A phenylalanine at the end of a helix is the most distinctive residue of this site, an aromatic ring with acidic neighbours on both sides. The target is a Fis-type helix-turn-helix protein from Zetaproteobacteria, possibly just one domain of it, and the binder is a 113-residue nanobody. Every structure and every effect on binding here is computed, not measured.

Target sequence: MKRILVIEDQTSIREIVSDLLREFELADTVAEADSIEQARQLLADACWDAIITDMSLSDGNILDLIESMQLQGYAFPPILLMSGFLYGESELRARKTGIRHILSKPFVPSKLIDCVQLMLESGRHAK

Starting nanobody: DVQLQASGGGSVQAGGSLRLSCVASQNISDFLMMGWYRQVPGSQRERVALIVDDLILYAGSVEGRFTISRDNAKNSIYLQMNNLKPEDSAVYYCRAKLRRVYWGQGTQVTVSS

Modelled complex:
């Protein structure tokens, strides 16, 4: 029922996030992307209830992808943005795209779980 | 290599209590998550309780009756099981995850009606 996309190029981090989502039964389907290009394909091919993404990936910045897809009319589900350093202009840019959930890296696993639970509740209330 | 040793099982009448212990061979603060699972013959193992940092998740059937806790100094997690019911009878396994999953050998809990 819940489909979550995890976008992260570091394999160990991607696996930890996916494991937490599965073990806490926050998602029925967890899909993974290790690049912006792979993320683009998965976003085009399916609907998602939430996205958990790193800001910087090996092939670019996720905000570039999000902004370009929004200009084309794509409506993103709730997004959790993970970043090692986010302030000033970068934070404003993220918030202008509608991102309301930001988690500093290195993250505390329980904080990620709390954020995802809130994101999924917010989506439910949007009806 | 990580080893987990579960103990504290036994037989008890319905309404009784038991406390399970699981001792790890390394510092339990290193694990991403730890928990208790149970299995009756012919069924899959089911999650009973899970702990990640300060966050705890219980199966609905045990919530309010079971309490998971940890003691980092003793490299142990515990499961306090109160108001036991015959349907709680199972082999209880502790589980820890770092990069891979580790299981304890199990401890039998039998609840008589």
């Amino acid at each position: 029922m819940k489909r979550i996309l995890v976008i992260e190029d570091q394999t160990s981090i991607r696996e930890i996030v996916s494991d937490l989502l599965r073990e806490f039964e926050l998602a029925d389907t967890v899909a993974e992307a290790d690049s912006i290009e792979q993320a683009r394909q998965l976003l085009a091919d399916a609907c998602w209830d939430a996205i958990i993404t790193d800001m910087s990936l090996s092939d670019g910045n996720i905000l570039d992808l999000i902004e370009s897809m929004q200009l084309q009319g794509y409506a993103f589900p709730p997004i959790l943005l993970m970043s090692g350093f986010l302030y000033g202009e970068s934070e404003l840019r993220a918030r202008k795209t509608g991102i309301r959930h930001i988690l500093s890296k290195p993250f505390v696993p329980s904080k990620l779980i709390d954020c995802v639970q809130l994101m999924l509740e917010s989506g439910r209330h949007a009806k | 290599d990580v080893q987990l040793q579960a103990s504290g099982g036994g037989s008890v009448q319905a309404g009784g209590s038991l406390r399970l212990s699981c001792v790890a061979s390394q510092n339990i603060s290193d694990f991403l998550m730890m928990g208790w699972y149970r299995q009756v013959p012919g069924s899959q193992r089911e999650r009973v309780a899970l702990i990640v940092d300060d966050l705890i998740l219980y199966a609905g059937s045990v919530e309010g009756r079971f309490t998971i806790s940890r003691d980092n100094a003793k490299n142990s997690i515990y499961l306090q099981m109160n108001n036991l019911k015959p349907e709680d009878s199972a082999v209880y396994y502790c589980r820890a995850k770092l990069r891979r999953v580790y299981w304890g050998q199990g401890t039998q809990v039998t609840v008589s009606s």

Numbering runs sequentially along each chain and follows no antibody scheme. Each design is made from the best design so far and compared with it, and its substitutions are carried forward only if it takes over that place.

## Design 1: positions 32 and 55

The substitutions are L to T at position 32 in CDR1 and L to I at position 55 in CDR2. L32 rests against target I16, L20 and P109, and L55 against target F24, S110 and I113. With this pair, the binder is predicted to bind less readily. No reliable pose emerges, so there are no new contacts to read. Threonine's polarity or isoleucine's different branching could be responsible.

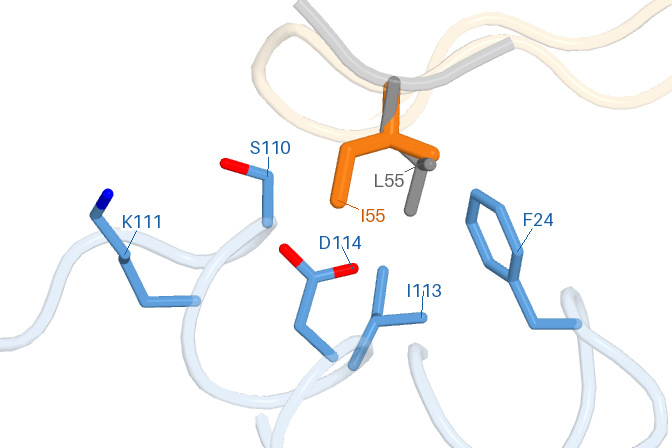
L to I at position 55, laid onto the earlier pose near target F24, S110, I113 and D114, with the old side chain gray, the new one orange and target residues blue. Throughout, dashed lines are the polar contacts of just the one model drawn; the text follows the consensus of the predictions, so the two can differ.

## Design 2: positions 50 and 95

Here we have L to F at position 50 in CDR2 and R to F at position 95 in CDR3. L50 lies against target E23 and F24, and R95 forms a salt bridge with target E23. Once both are in, the modelled binding is looser. The pose is uncertain, but adding bulky rings near a carboxylate while removing a positive partner is a plausible problem.

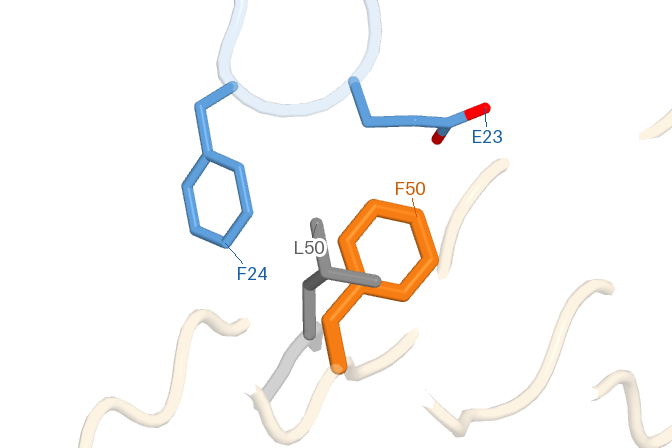
L to F at position 50, beside target E23 and F24.

## Design 3: positions 95 and 97

This design makes R to Y at position 95 and K to Y at position 97, both in CDR3. The old residues form salt bridges with target E23 and D19, respectively. The predicted result is weaker binding, with no dependable pose. Tyrosine can donate a hydrogen bond, but probably cannot replace positive charge facing this acidic helix.

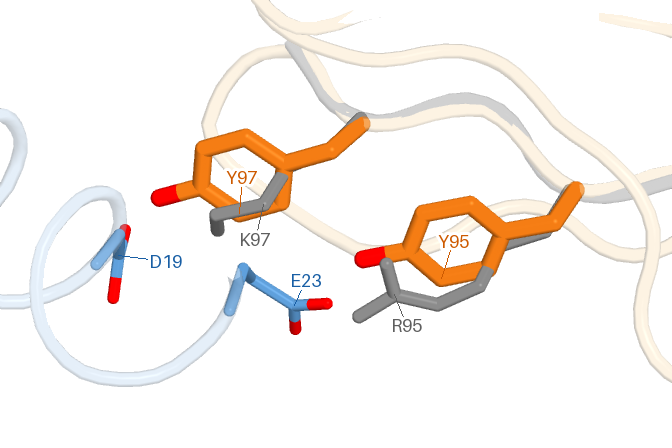
R to Y at position 95 and K to Y at position 97, laid onto the earlier pose near target D19 and E23.

## Design 4: positions 55 and 99

The substitutions are L to K at position 55 and R to D at position 99 in CDR3. L55 touches target F24, S110 and I113, while R99 makes no consistent contact. In the model, the pair leaves the binder far better at binding, and this becomes the best design so far.

K55 keeps the leucine's contacts and adds a salt bridge to target D114. Lysine suits the spot because its hydrocarbon stem can cover nonpolar surface while its tip reaches an acid. Binder L57 also picks up target E25, and binder K97 loses its packing on target D19 but keeps the salt bridge. D99 makes no consistent contact either, so K55 is the likelier cause, though this design cannot separate them.

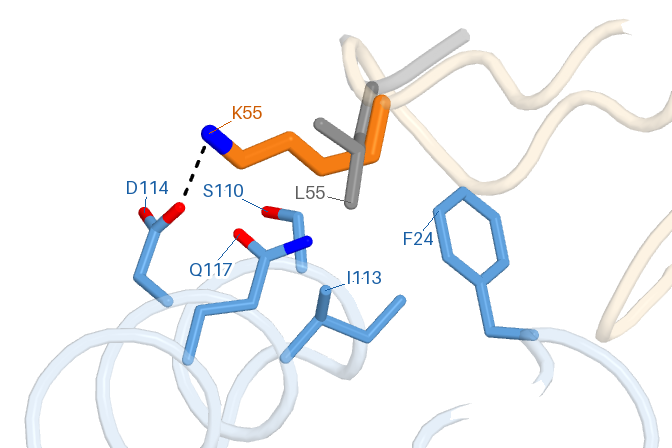
L to K at position 55, among target F24, S110, I113 and D114.

## Design 5: positions 50 and 57

Next come L to M at position 50 and L to N at position 57, both in CDR2. Both leucines touch target F24, with L50 also on E23 and L57 on E25. This variant is expected to bind much worse. M50 only grazes its neighbours, N57 keeps F24 but loses E25, and binder L32 comes off target L20. The packing around the ring seems to loosen.

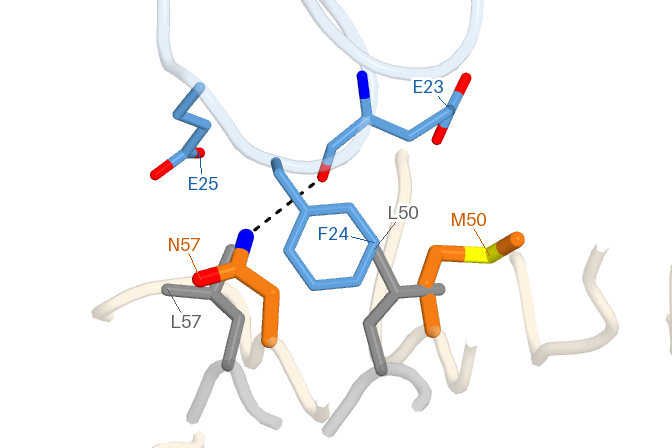
L to M at position 50 and L to N at position 57, near target E23, F24 and E25.

## Design 6: position 33

The only substitution is M to T at position 33 in CDR1, where methionine lies across target L20 and E23. The variant shows greatly reduced predicted binding. T33 makes a hydrogen bond to E23 but no longer reaches L20. The new bond apparently cannot repay the loss of a long nonpolar side chain.

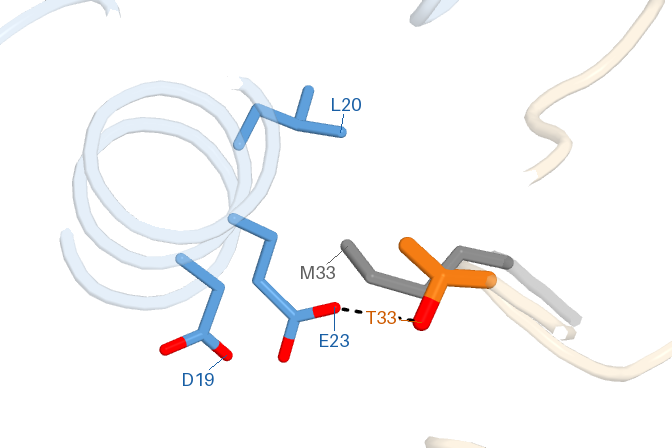
M to T at position 33, near target D19, L20 and E23.

## Design 7: positions 32 and 54

This design combines L to I at position 32 with D to S at position 54 in CDR2. L32 touches target I16, L20 and P109, and D54 hydrogen-bonds to target S110. The binder is now predicted to bind less readily.

I32 keeps the same partners, while S54 has no lasting contact. Binder R95 moves its salt bridge from target E23 to D19, and binder K97 loses its own to D19. The cost could come from either substitution or from this rearrangement.

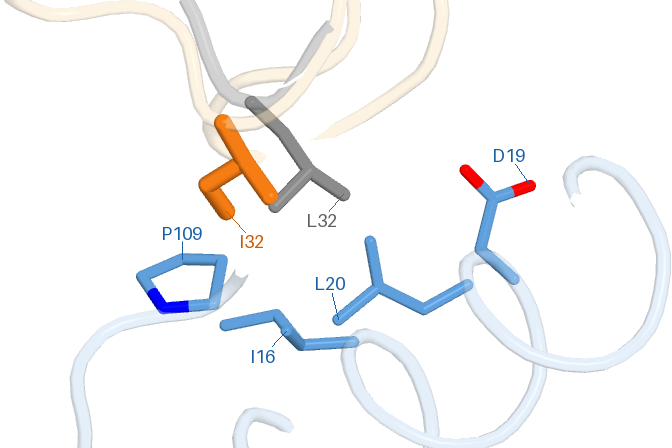
L to I at position 32, against target I16, L20 and P109.

## Design 8: position 55

The substitution is K to G at position 55. K55 covers target F24, S110 and I113 and pairs with target D114. With glycine in place, modelled binding is far looser, and no trustworthy pose is found. Glycine offers neither packing nor charge and makes the loop more flexible, so the side chain here appears to matter a great deal.

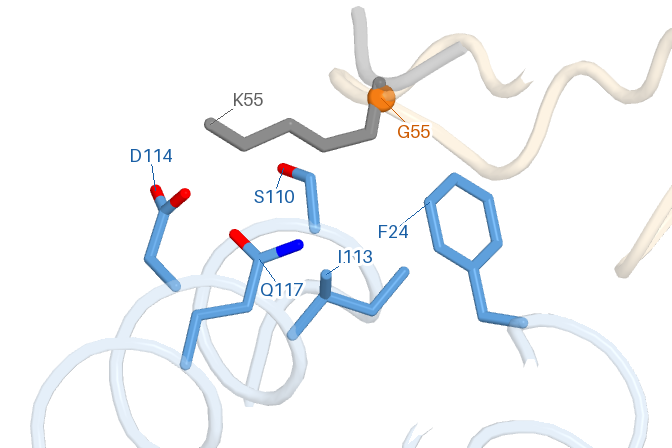
K to G at position 55, laid onto the earlier pose near target F24, S110, I113 and D114.

## Design 9: positions 33 and 57

Here it is M to Y at position 33 and L to A at position 57. M33 touches target L20 and E23, and L57 touches target F24 and E25. Together they produce much weaker predicted binding. Y33 keeps only E23, and A57 only F24. Losing L20 echoes the threonine result, though the shortened side chain at 57 may share the blame.

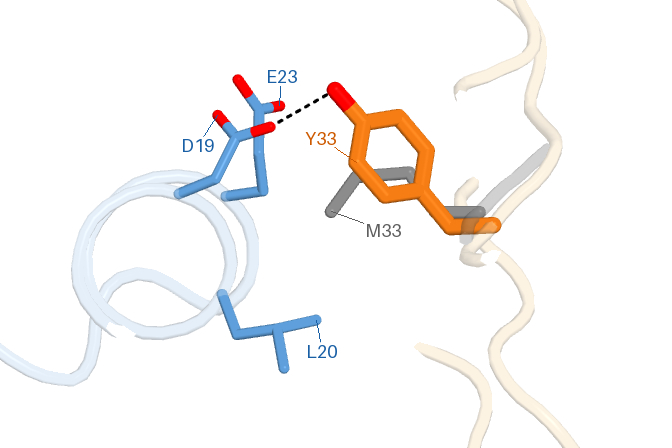
M to Y at position 33, near target D19, L20 and E23.

## Design 10: positions 54 and 95

The substitutions are D to S at position 54 and R to K at position 95. D54 hydrogen-bonds to target S110, and R95 pairs with target E23. In the model, the binder ends up worse at binding.

K95 keeps the salt bridge and binder K55 gains a hydrogen bond to target Q117, but S54 hardly reaches S110. Both designs with S54 fall behind, which casts suspicion on it, although it is never tested alone.

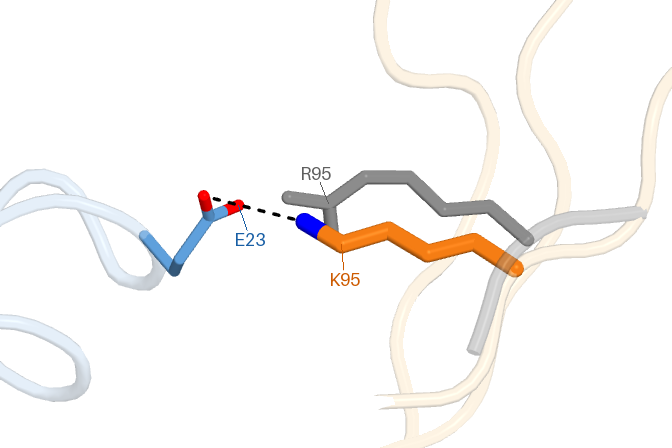
R to K at position 95, facing target E23.

## Design 11: positions 50 and 57

This design makes L to G at both position 50 and position 57, where the leucines flank target F24 and also touch target E23 and E25. It is expected to bind far worse. The model settles on no convincing pose, probably because removing both side chains leaves the ring poorly covered and CDR2 floppier.

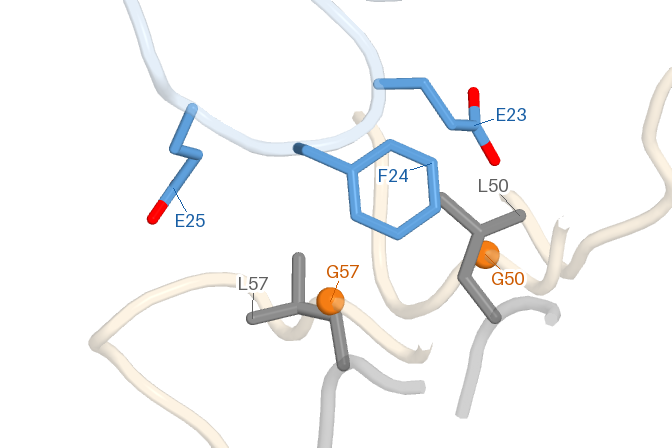
L to G at positions 50 and 57, near target E23, F24 and E25.

## Design 12: positions 33 and 50

Now we have M to L at position 33 and L to I at position 50. M33 touches target L20 and E23, and L50 touches target E23 and F24. The variant shows reduced binding in the prediction. I50 keeps both partners, but L33 loses L20. Every replacement tried at 33 gives up that contact, suggesting that methionine's unbranched reach matters as well as its hydrophobicity.

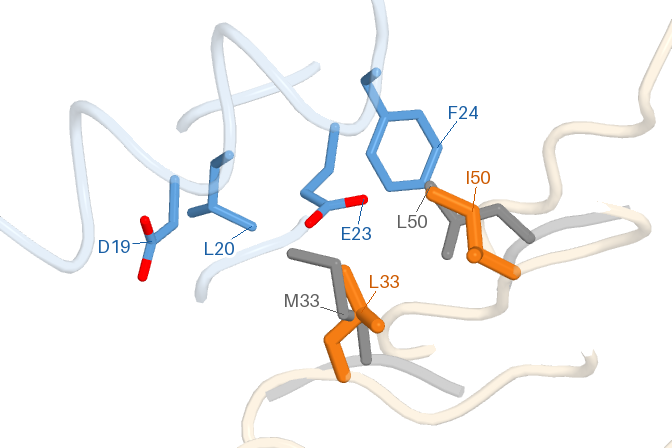
M to L at position 33 and L to I at position 50, near target L20, E23 and F24.

## Design 13: positions 52 and 55

The substitutions are V to R at position 52 in CDR2 and K to L at position 55. V52 nestles among target L20, F24, P109 and I113, while K55 touches target F24, S110 and I113 and pairs with D114. The binder is predicted to bind far less readily, with no reliable pose.

Leucine at 55 gives up the salt bridge, but the starting design has a defined pose with it. That points toward R52, a large charged residue in a nonpolar hollow, as an additional problem.

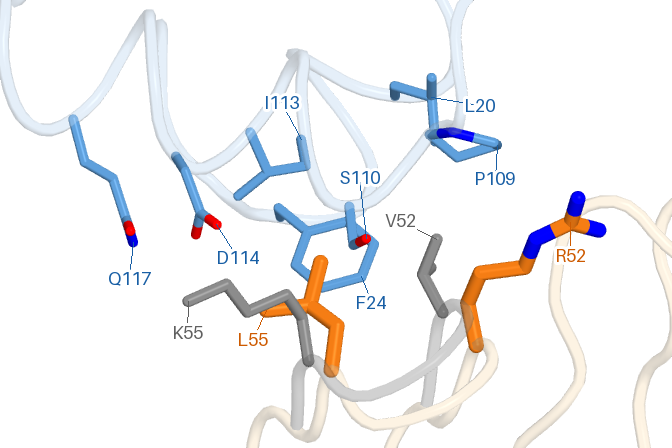
V to R at position 52 and K to L at position 55, near target L20, F24, P109, I113 and D114.

## Design 14: position 97

The single substitution is K to R at position 97, where lysine forms a salt bridge with target D19. With arginine in place, modelled binding is tighter, and this becomes the best design so far.

R97 keeps the salt bridge and adds packing against target I16 and D19, likely because its broad guanidinium group offers surface as well as charge. Binder R95 shifts its salt bridge from target E23 to D19 while lying against E23, and binder L32 loses target L20.

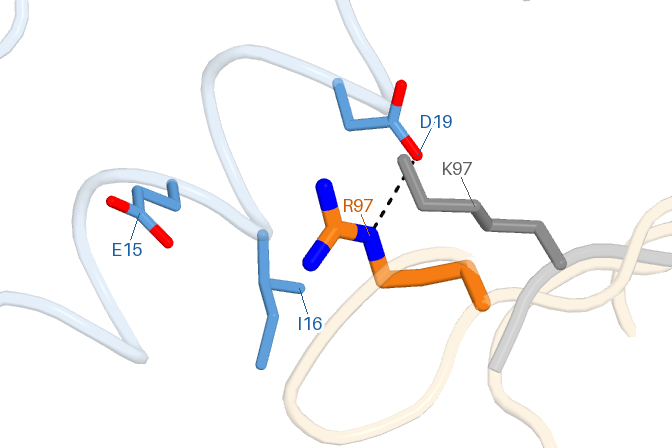
K to R at position 97, beside target I16 and D19.

## Design 15: positions 32 and 50

This design pairs L to V at position 32 with L to N at position 50. L32 now touches target I16 and P109, and L50 touches target E23 and F24. The predicted result is tighter binding, so both substitutions join the best design so far.

V32 restores contact with target L20. N50 stays against F24 and hydrogen-bonds to the backbone of E23, and binder M33 now reaches F24 too. Smaller side chains may let the surfaces fit more closely, with asparagine satisfying exposed backbone at the helix end. Neither substitution can take the credit alone.

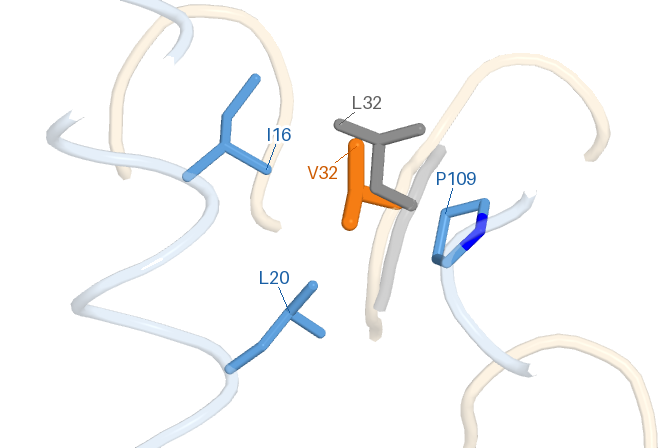
L to V at position 32, against target I16, L20 and P109.

## Design 16: position 55

The substitution is K to Q at position 55, where lysine touches target F24, S110 and I113 and pairs with D114. In the model, the binder is about as good at binding as before, so K55 stays.

Q55 loses I113 but keeps F24 and S110, and it hydrogen-bonds to D114 and the S110 backbone. A long side chain with a hydrogen-bond donor at its tip seems sufficient, even without charge.

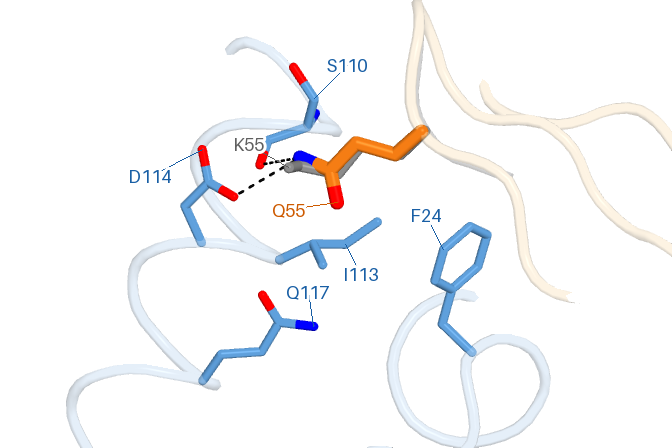
K to Q at position 55, among target F24, S110, I113 and D114.

## Design 17: position 95

Here R to F at position 95 is made alone. R95 pairs with target D19 and lies against target E23. This variant is expected to bind much worse.

F95 only brushes E23. Binder N50 gains a hydrogen bond to E23, but framework R47 loses a salt bridge to it. A nonpolar ring likely leaves these acids short of partners, consistent with the earlier aromatic substitutions here.

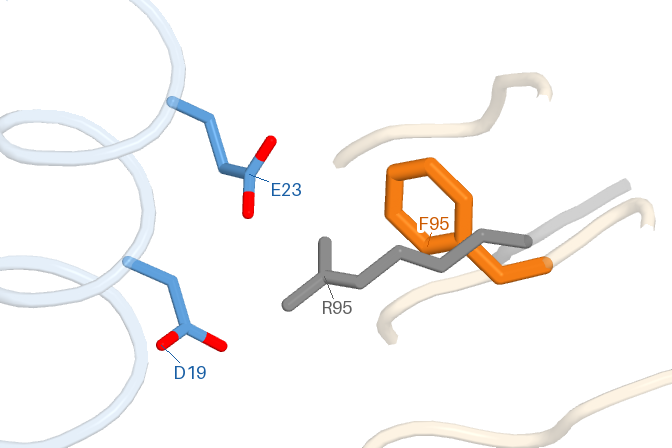
R to F at position 95, near target D19 and E23.

## Design 18: position 50

The substitution is N to Y at position 50. N50 hydrogen-bonds to the backbone of target E23 and touches target F24. The variant shows sharply reduced predicted binding.

Y50 touches both residues but loses the backbone bond. In the binder's framework, Y37 loses its packing on E23 and R47 its salt bridge to it. The ring probably crowds the space where these residues meet.

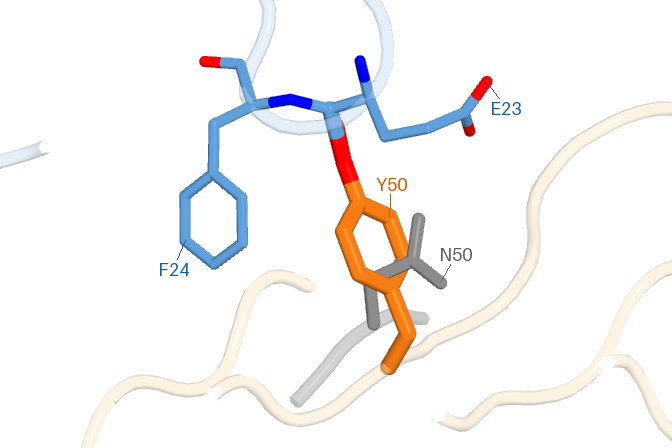
N to Y at position 50, beside target E23 and F24.

## What the target wants from a binder

The best design overall is design 15, which carries V32, N50, K55, R97 and D99. It is predicted to bind far better than the start, and its modelled interface is confident.

Final nanobody: DVQLQASGGGSVQAGGSLRLSCVASQNISDFVMMGWYRQVPGSQRERVANIVDDKILYAGSVEGRFTISRDNAKNSIYLQMNNLKPEDSAVYYCRARLDRVYWGQGTQVTVSS

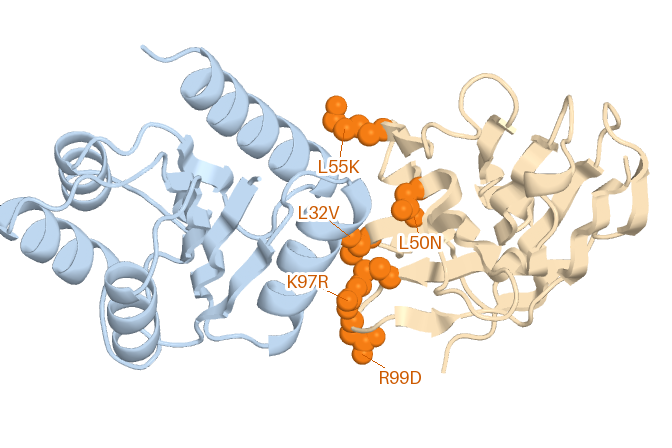
The final complex, with the target pale blue, the binder pale orange and the side chains that differ from the start as orange spheres.

The predictions favor close-fitting nonpolar side chains over target I16, L20, F24, P109 and I113. On the binder, that means valine at 32 and 52, methionine at 33 and leucine at 57, although only position 33 is tested alone. Position 50 does best with a compact residue that can touch F24 and hydrogen-bond to the E23 backbone.

Around that patch, the predictions favor partners for the target's acids: arginines at 95 and 97 for D19, and lysine or glutamine at 55 for D114. Binder Y37 and R47 hold target E23, R47 also pairs with E25, and binder D53 hydrogen-bonds to target S110, though none of these three is varied. D99 has no demonstrated role.

The things to avoid, by these predictions, are aromatic rings at 50 or 95, glycines around the target's F24, and replacements at 33 that lose L20. A large charged residue at 52 and serine at 54 also look unfavorable, on evidence from paired substitutions only.